# Mutating a minibinder against a clostridial nucleotidyltransferase domain

The target was a polymerase beta nucleotidyltransferase domain-containing protein from Clostridia, possibly just one domain of the full protein.

Target sequence: MVMPVDISHYVLGHRERVKNEDQKREKFLAEAIYKAKQIAGELPRVFPGVEVYLFGSLTTEFYELTSDIDLAIKGLREEDYFKALKIAEEIGAPISVDLVQVEYAQETLQKNIEREGVKL

Starting 64-residue minibinder: MDKKEELEEAFENKDPDKFYEVAYEIFKEKGLEEKAEILARKFARRIFNYNSKSFMRAFLEFLQ

This is the structural model for those sequences.
């Protein structure tokens, strides 16, 4: 067996660092999705008739370890928004939650949620 | 002047720029400096685009 040259060792070390980062990302995603599902179970219990969708970076390959849980909600009264947000933030902690009422979002965001949102 | 009163005044005067400025400072003081601009813009747009008194009242309660 030929001894690995400097390039060989460098490449192997790089692949291990990439693998470790992939494992951290997969673990973060699993935790974030679990929390998103917990929120989507709780909000309809407290506010009957609402529907919760996951959108944003967690539905793509481009999420970061600092990504928010981006949730869209339909059917929530305006006056209940901050009560719902508090519940979502308490369940999602320490991961930040962004809660969007679909009915009051900008049109481009509404269309993005309708096209790419994942109903939870 | 109480910042809550400044928000109410900005809403009554239909002054979204002033509303944004006050909301930005409130979020910054709450330790949300990195998100303060995004949050203040989001809520100012919502409040003034829909002229929603019920959302405004809920927002003020949230800021307490």
């Amino acid at each position: 067996m030929v001894m690995p040259v400097d390039i060989s060792h460098y490449v192997l070390g790089h692949r291990e660092r990439v693998k470790n980062e992939d494992q951290k990302r997969e673990k973060f995603l699993a935790e974030a999705i679990y929390k998103a599902k917990q929120i989507a179970g709780e909000l309809p219990r407290v506010f009957p008739g609402v529907e919760v969708y996951l959108f944003g970076s967690l539905t793509t390959e481009f999420y970061e370890l600092t990504s928010d849980i981006d949730l869209a909600i339909k059917g929530l009264r305006e006056e209940d928004y901050f009560k719902a947000l508090k519940i979502a933030e308490e369940i999602g902690a320490p991961i930040s939650v962004d809660l969007v009422q679909v009915e009051y979002a900008q049109e481009t965001l509404q269309k993005n949620i309708e096209r790419e949102g994942v109903k939870l | 002047m109480d910042k809550k009163e400044e928000l109410e005044e900005a809403f009554e005067n239909k002054d979204p720029d002033k509303f944004y400025e006050v909301a930005y400072e409130i979020f910054k003081e709450k330790g949300l400096e990195e998100k303060a601009e995004i949050l203040a813009r989001k809520f100012a747009r919502r409040i003034f685009n829909y002229n929603s008194k019920s959302f405004m009242r809920a927002f003020l309660e949230f800021l307490q």

The target site spanned a helical face (Glu78, Glu79, Tyr81, Phe82, Leu85, Lys86, Glu89), a strand running from Val97 to Gln101, and nearby residues including Asp68, Ser96 and Tyr104. All structures and binding effects below came from computational prediction, not from laboratory measurement.

## 1. Phe62Ser

As a variant of the starting design, Phe62Ser was predicted to be a weaker binder. Phe62, on binder helix 4, had rested against target Phe82, and serine was probably too small to cover that ring. The candidate could not be placed reliably, so the starting design remained the parent sequence, meaning the best design so far.

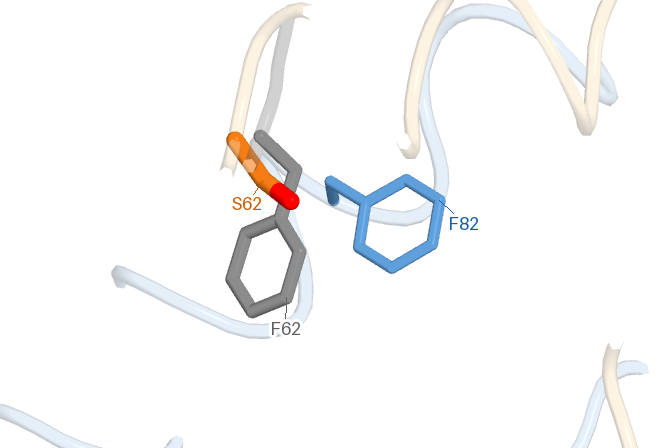
Phe62Ser overlaid on the parent pose near target Phe82, with the old side chain gray, the new one orange and target residues blue. Dashes in these pictures mark polar contacts in a single prediction; some don't hold up in repeat predictions, and the text doesn't count them.

## 2. Lys42Met

Lys42Met gave a much worse predicted binder. On binder helix 3, Lys42 had formed a salt bridge with target Asp98 and a hydrogen bond to Tyr81. Methionine has similar reach but no charged tip, which may explain why no dependable pose emerged.

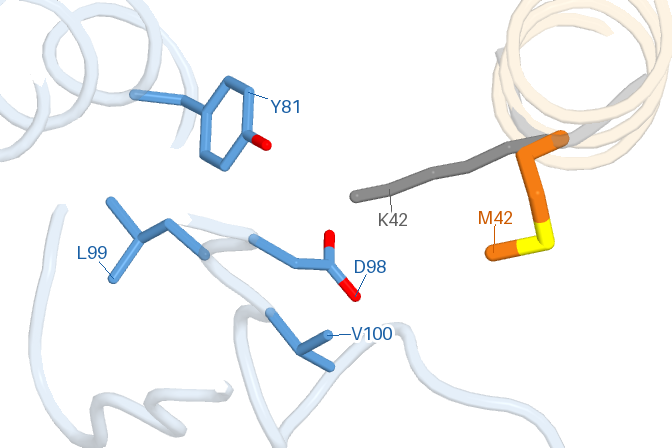
Lys42Met overlaid on the parent pose, beside target Tyr81, Asp98, Leu99 and Val100.

## 3. Phe43Met

Binding-wise, the Phe43Met candidate was predicted to be impaired. This helix 3 ring had packed against target Tyr81 and Phe82. A flexible methionine may have matched those aromatics less well, though its position was unresolved.

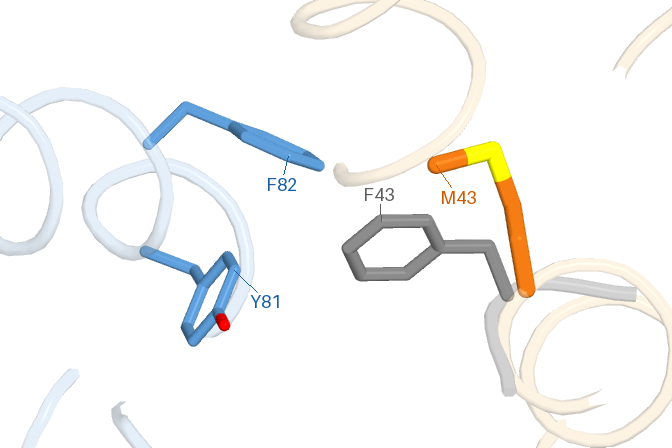
Phe43Met overlaid on the parent pose, beside target Tyr81 and Phe82.

## 4. Phe55Ile

Relative to the parent sequence, Phe55Ile was modelled as a weaker binder. From helix 4, Phe55 had lain across target Glu78, Tyr81 and Phe82. The new pose was uncertain, but a short, branched side chain probably could not replace that flat surface.

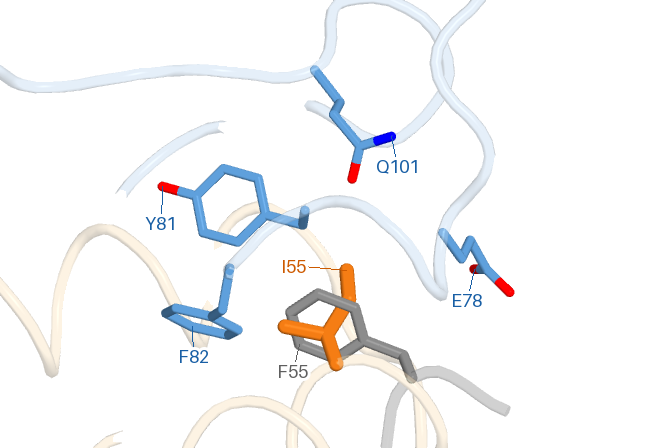
Phe55Ile with target Glu78, Tyr81, Phe82 and Gln101.

## 5. Lys42Arg and Tyr50Pro

Lys42Arg with Tyr50Pro made a worse predicted binder, with no trustworthy pose. Binder Lys42 had engaged target Tyr81 and Asp98, while Tyr50, also on helix 3, had leaned on target Tyr104. Arginine preserves the charge, whereas proline removes the aromatic ring and can disrupt a helix, but this candidate could not separate their effects.

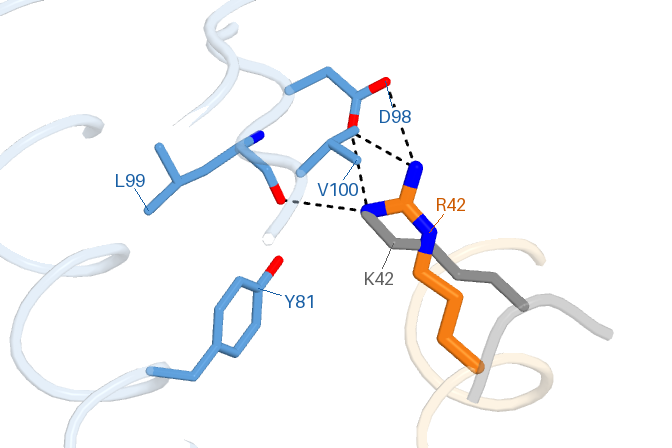
Lys42Arg with target Tyr81, Asp98, Leu99 and Val100.

## 6. Ser54Val

Predicted binding improved with Ser54Val. On helix 4, serine had hydrogen-bonded to target Glu78, and valine instead packed against Glu78 and Glu79. Glutamate has a nonpolar stem beneath its charge, and covering those stems may have been worth more than the hydrogen bond. This candidate became the parent sequence.

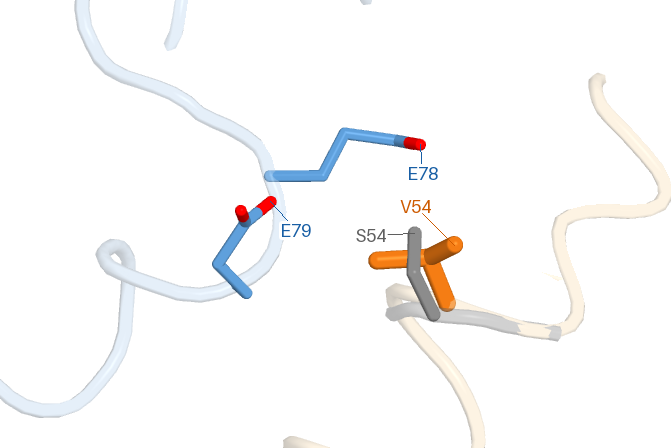
Ser54Val with target Glu78 and Glu79.

## 7. Arg46Val

As a variant of the new parent sequence, Arg46Val was computed to bind more weakly. From helix 3, arginine had made a salt bridge to target Glu78, hydrogen-bonded to Gln101 and touched Tyr104. Valine met only target Tyr81, in a shifted pose where binder Lys42 gained a hydrogen bond to the target's Val97 backbone and binder Val54 left Glu79. Those new contacts apparently did not make up for a long, charged side chain.

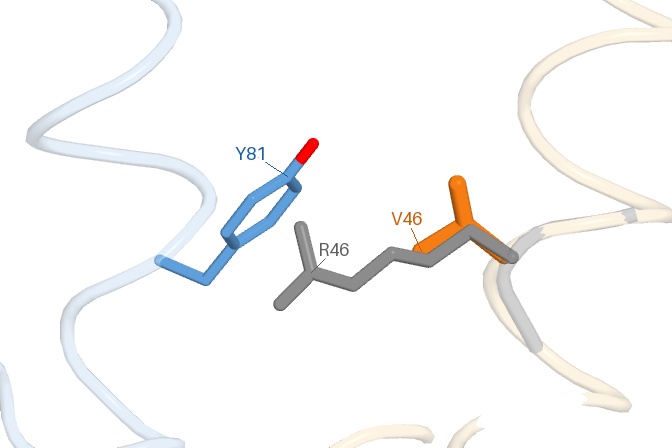
Arg46Val beside target Tyr81, with the old binder overlaid on the new pose.

## 8. Ser52Arg

Ser52Arg produced a far worse predicted binder. Ser52, in the loop between binder helices 3 and 4, had hydrogen-bonded to target Glu78. Although arginine complements that charge, the candidate found no convincing placement, perhaps because the loop had room only for a small residue.

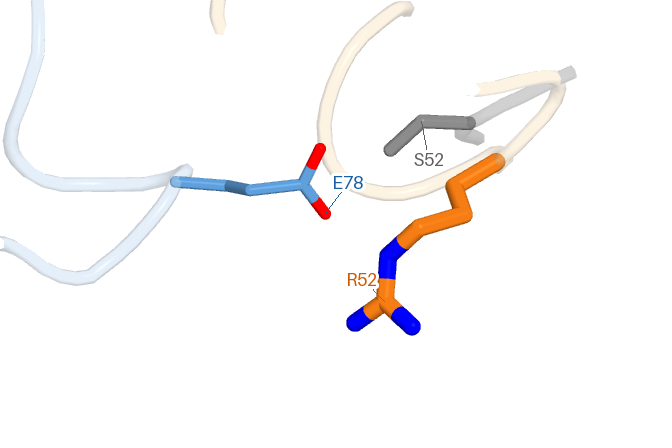
Ser52Arg overlaid on the parent pose, beside target Glu78.

## 9. Lys42Ile

In modelled binding, the Lys42Ile candidate was severely impaired. The parent's lysine had paired with target Asp98 and hydrogen-bonded to Tyr81 and the Leu99 backbone. Like methionine, isoleucine left the pose unsettled, suggesting that this position needed a positive charge.

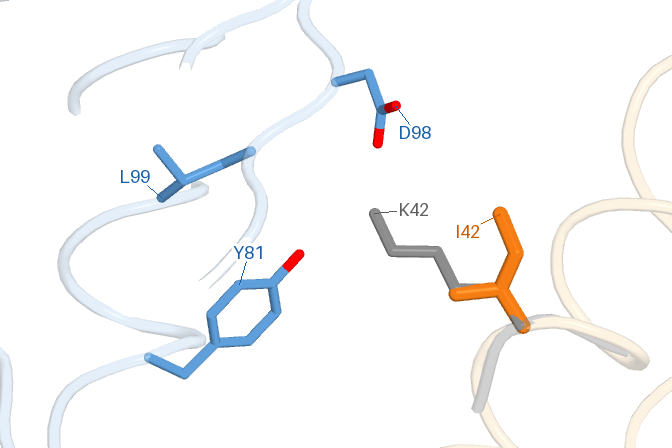
Lys42Ile overlaid on the parent pose, beside target Tyr81, Asp98 and Leu99.

## 10. Tyr50Met

Compared with the parent sequence, Tyr50Met was predicted to be a much weaker binder. Tyr50 had packed against target Tyr104 and hydrogen-bonded to the Ala105 backbone. Methionine's side chain cannot donate such a bond, a plausible cause, although its own contacts could not be established.

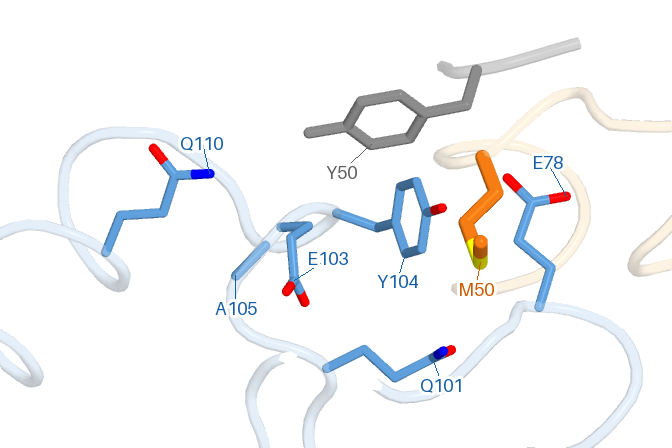
Tyr50Met with target residues including Glu78, Gln101, Tyr104 and Ala105.

## 11. Tyr50Arg

Tyr50Arg gave a better predicted binder. Arginine gave up the bond to target Ala105 but stayed against Tyr104, adding a salt bridge to Glu78 and a hydrogen bond to Gln101. It seemed to offer both a packing surface and a tip suited to the acidic surroundings. Binder Lys42 also gained a salt bridge to target Glu89, and the mutation was carried forward.

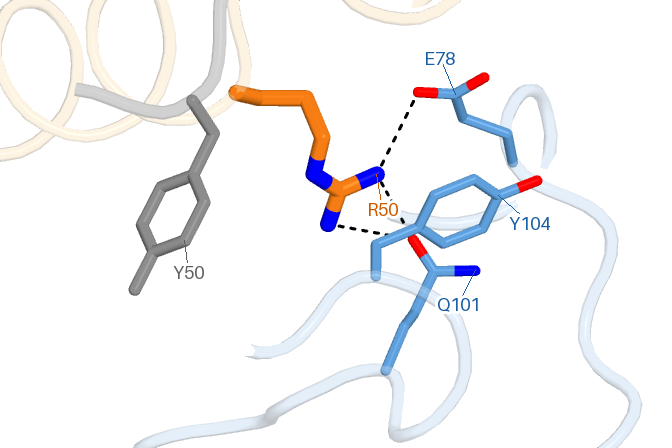
Tyr50Arg beside target Glu78, Gln101 and Tyr104, with the old binder overlaid on the new pose.

## 12. Phe59Val

Binding-wise, Phe59Val was predicted to be heavily impaired. Phe59 had been one of the helix 4 rings gathered around target Phe82. Valine probably left a gap in that cluster, though the pose was too uncertain to show it.

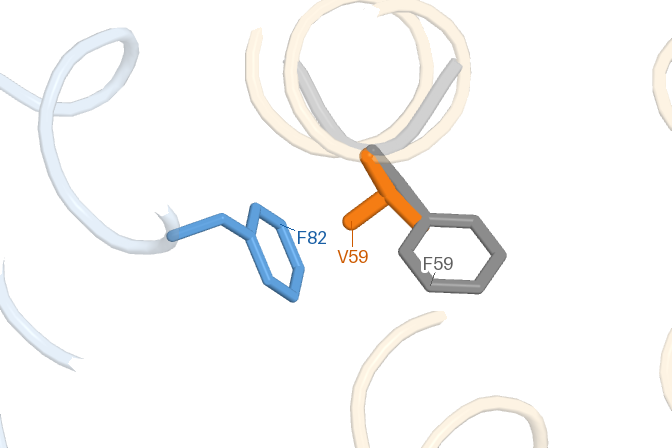
Phe59Val overlaid on the parent pose, beside target Phe82.

## 13. Phe62Tyr

As a variant of the parent sequence, Phe62Tyr was a stronger binder in the prediction. Phenylalanine had contacted target Phe82 and Lys86, while tyrosine packed against Phe82 and Leu85 and hydrogen-bonded to Glu89. Unlike serine, it supplied a hydroxyl without sacrificing the ring, which likely suited the border between nonpolar and acidic surface.

Elsewhere, binder Lys42 switched from target Glu89 to Asp98, binder Lys35 regained a hydrogen bond to Ser96, and binder Ala58 lost touch with Phe82. The mutation was kept.

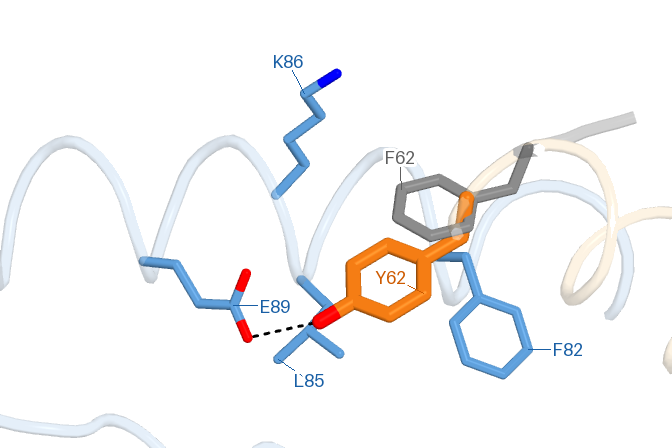
Phe62Tyr with target Phe82, Leu85, Lys86 and Glu89.

## 14. Lys42Arg

Lys42Arg alone yielded a better predicted binder. Lysine had bridged only to target Asp98, whereas arginine lay against Asp98 and formed salt bridges with both it and Asp68, presumably helped by its broader charged group. Binder Arg46 lost a hydrogen bond to target Tyr81.

Arg42 joined the parent sequence. This pointed to proline as the problem in candidate 5, although the background had changed since then.

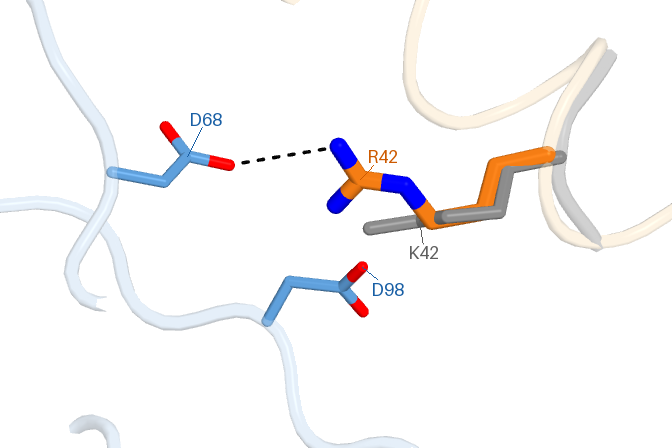
Lys42Arg with target Asp68 and Asp98.

## 15. Phe55Trp

Computed binding was greatly impaired by Phe55Trp. Tryptophan touched the same target residues as phenylalanine (Glu78, Tyr81 and Phe82), and binder Lys35 gained packing against target Ser96. The contacts did not explain the loss, though the larger ring may have fitted poorly.

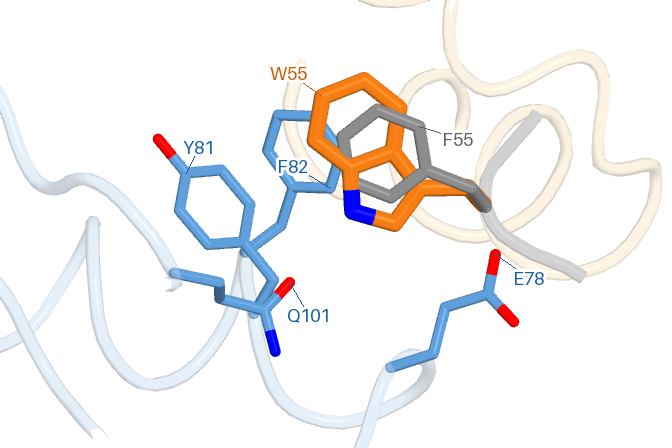
Phe55Trp with target Glu78, Tyr81, Phe82 and Gln101.

## 16. Arg50Met

Set against the parent sequence, Arg50Met was expected to bind more weakly. Methionine packed against target Glu78 and Tyr104 but lost the Glu78 salt bridge and the Gln101 hydrogen bond, while binder Arg46 recovered its bond to Tyr81. As in candidate 10, packing alone seemed insufficient here.

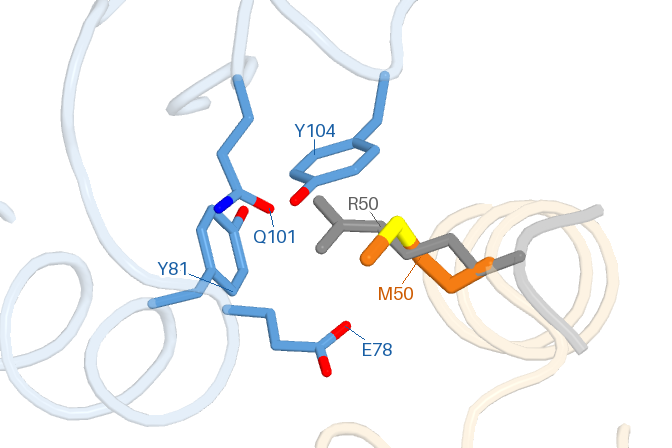
Arg50Met with target Glu78, Tyr81, Gln101 and Tyr104.

## 17. Ile38Lys and Phe43His

Ile38Lys with Phe43His, both on helix 3, gave a better predicted binder. Ile38 had lacked a consistent partner, and lysine formed a salt bridge with target Asp68, which binder Lys35 relinquished. Phe43 had packed against target Phe82 and Leu85, but histidine only grazed them. Binder Arg46 also gained a hydrogen bond to Tyr81.

The new charge pair may have outweighed the lighter packing, but neither mutation was tested alone. Both were carried forward.

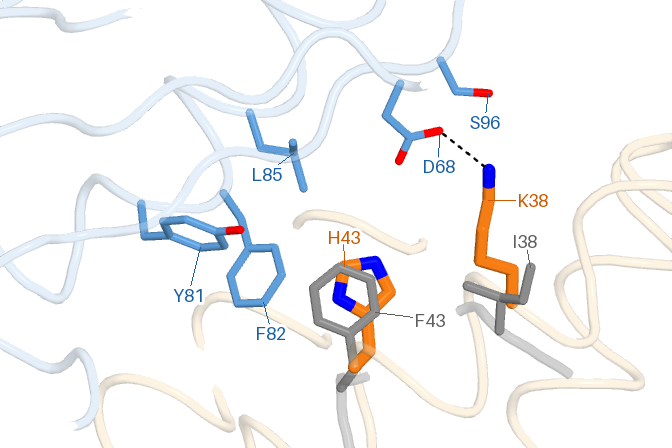
Ile38Lys and Phe43His with target Asp68, Tyr81, Phe82, Leu85 and Ser96.

## 18. Phe55Ile

Binding-wise, Phe55Ile was again predicted to be impaired. Isoleucine retained contact with target Glu78, Tyr81 and Phe82, and binder His43 settled against Phe82, so the contacts offered no clear cause. Together with the tryptophan result, this suggested a preference for phenylalanine's particular size and shape.

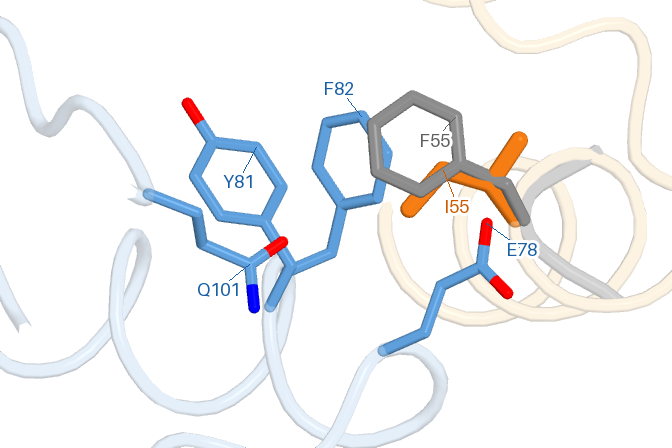
Phe55Ile with target Glu78, Tyr81, Phe82 and Gln101.

## What this target wants from a binder

The best design was candidate 17, predicted to bind far better than the start and with a confidently modelled interface. It carried Ile38Lys, Lys42Arg, Phe43His, Tyr50Arg, Ser54Val and Phe62Tyr.

Final sequence: MDKKEELEEAFENKDPDKFYEVAYEIFKEKGLEEKAEKLARRHARRIFNRNSKVFMRAFLEYLQ

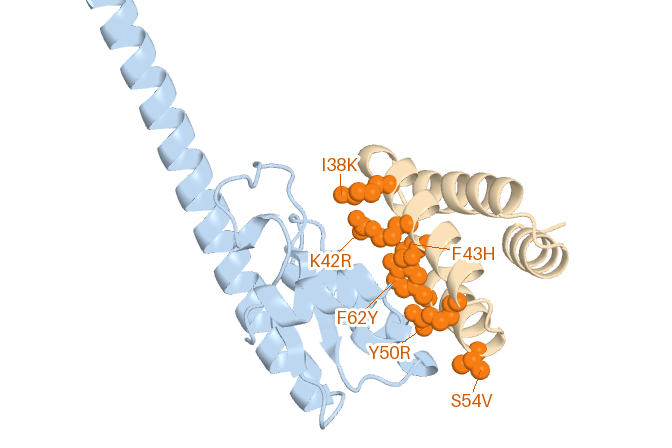
The final complex, with the target pale blue, the binder pale orange and side chains that differ from the start as orange spheres.

Along binder helix 3, the predictions favored long, positive side chains facing the target's acids. Lys38 paired with target Asp68, Arg42 with Asp68 and Asp98, and Arg46 with Asp98 while hydrogen-bonding to Tyr81. Binder Arg50 combined charge, hydrogen bonding and packing at target Glu78, Gln101 and Tyr104.

On helix 4, they favored aromatic rings around target Phe82: phenylalanine at binder positions 55 and 59, and tyrosine at 62 to reach target Glu89 as well. Near target Glu78 and Glu79, compact binder residues did best, with a hydrogen-bonding serine at 52 and a nonpolar valine at 54.

The predictions argued against aliphatic replacements at binder positions 42 and 46, methionine at 43 or 50, and probably proline at 50. They also disfavored arginine at 52, losing the ring at 55, 59 or 62, and enlarging Phe55 to tryptophan.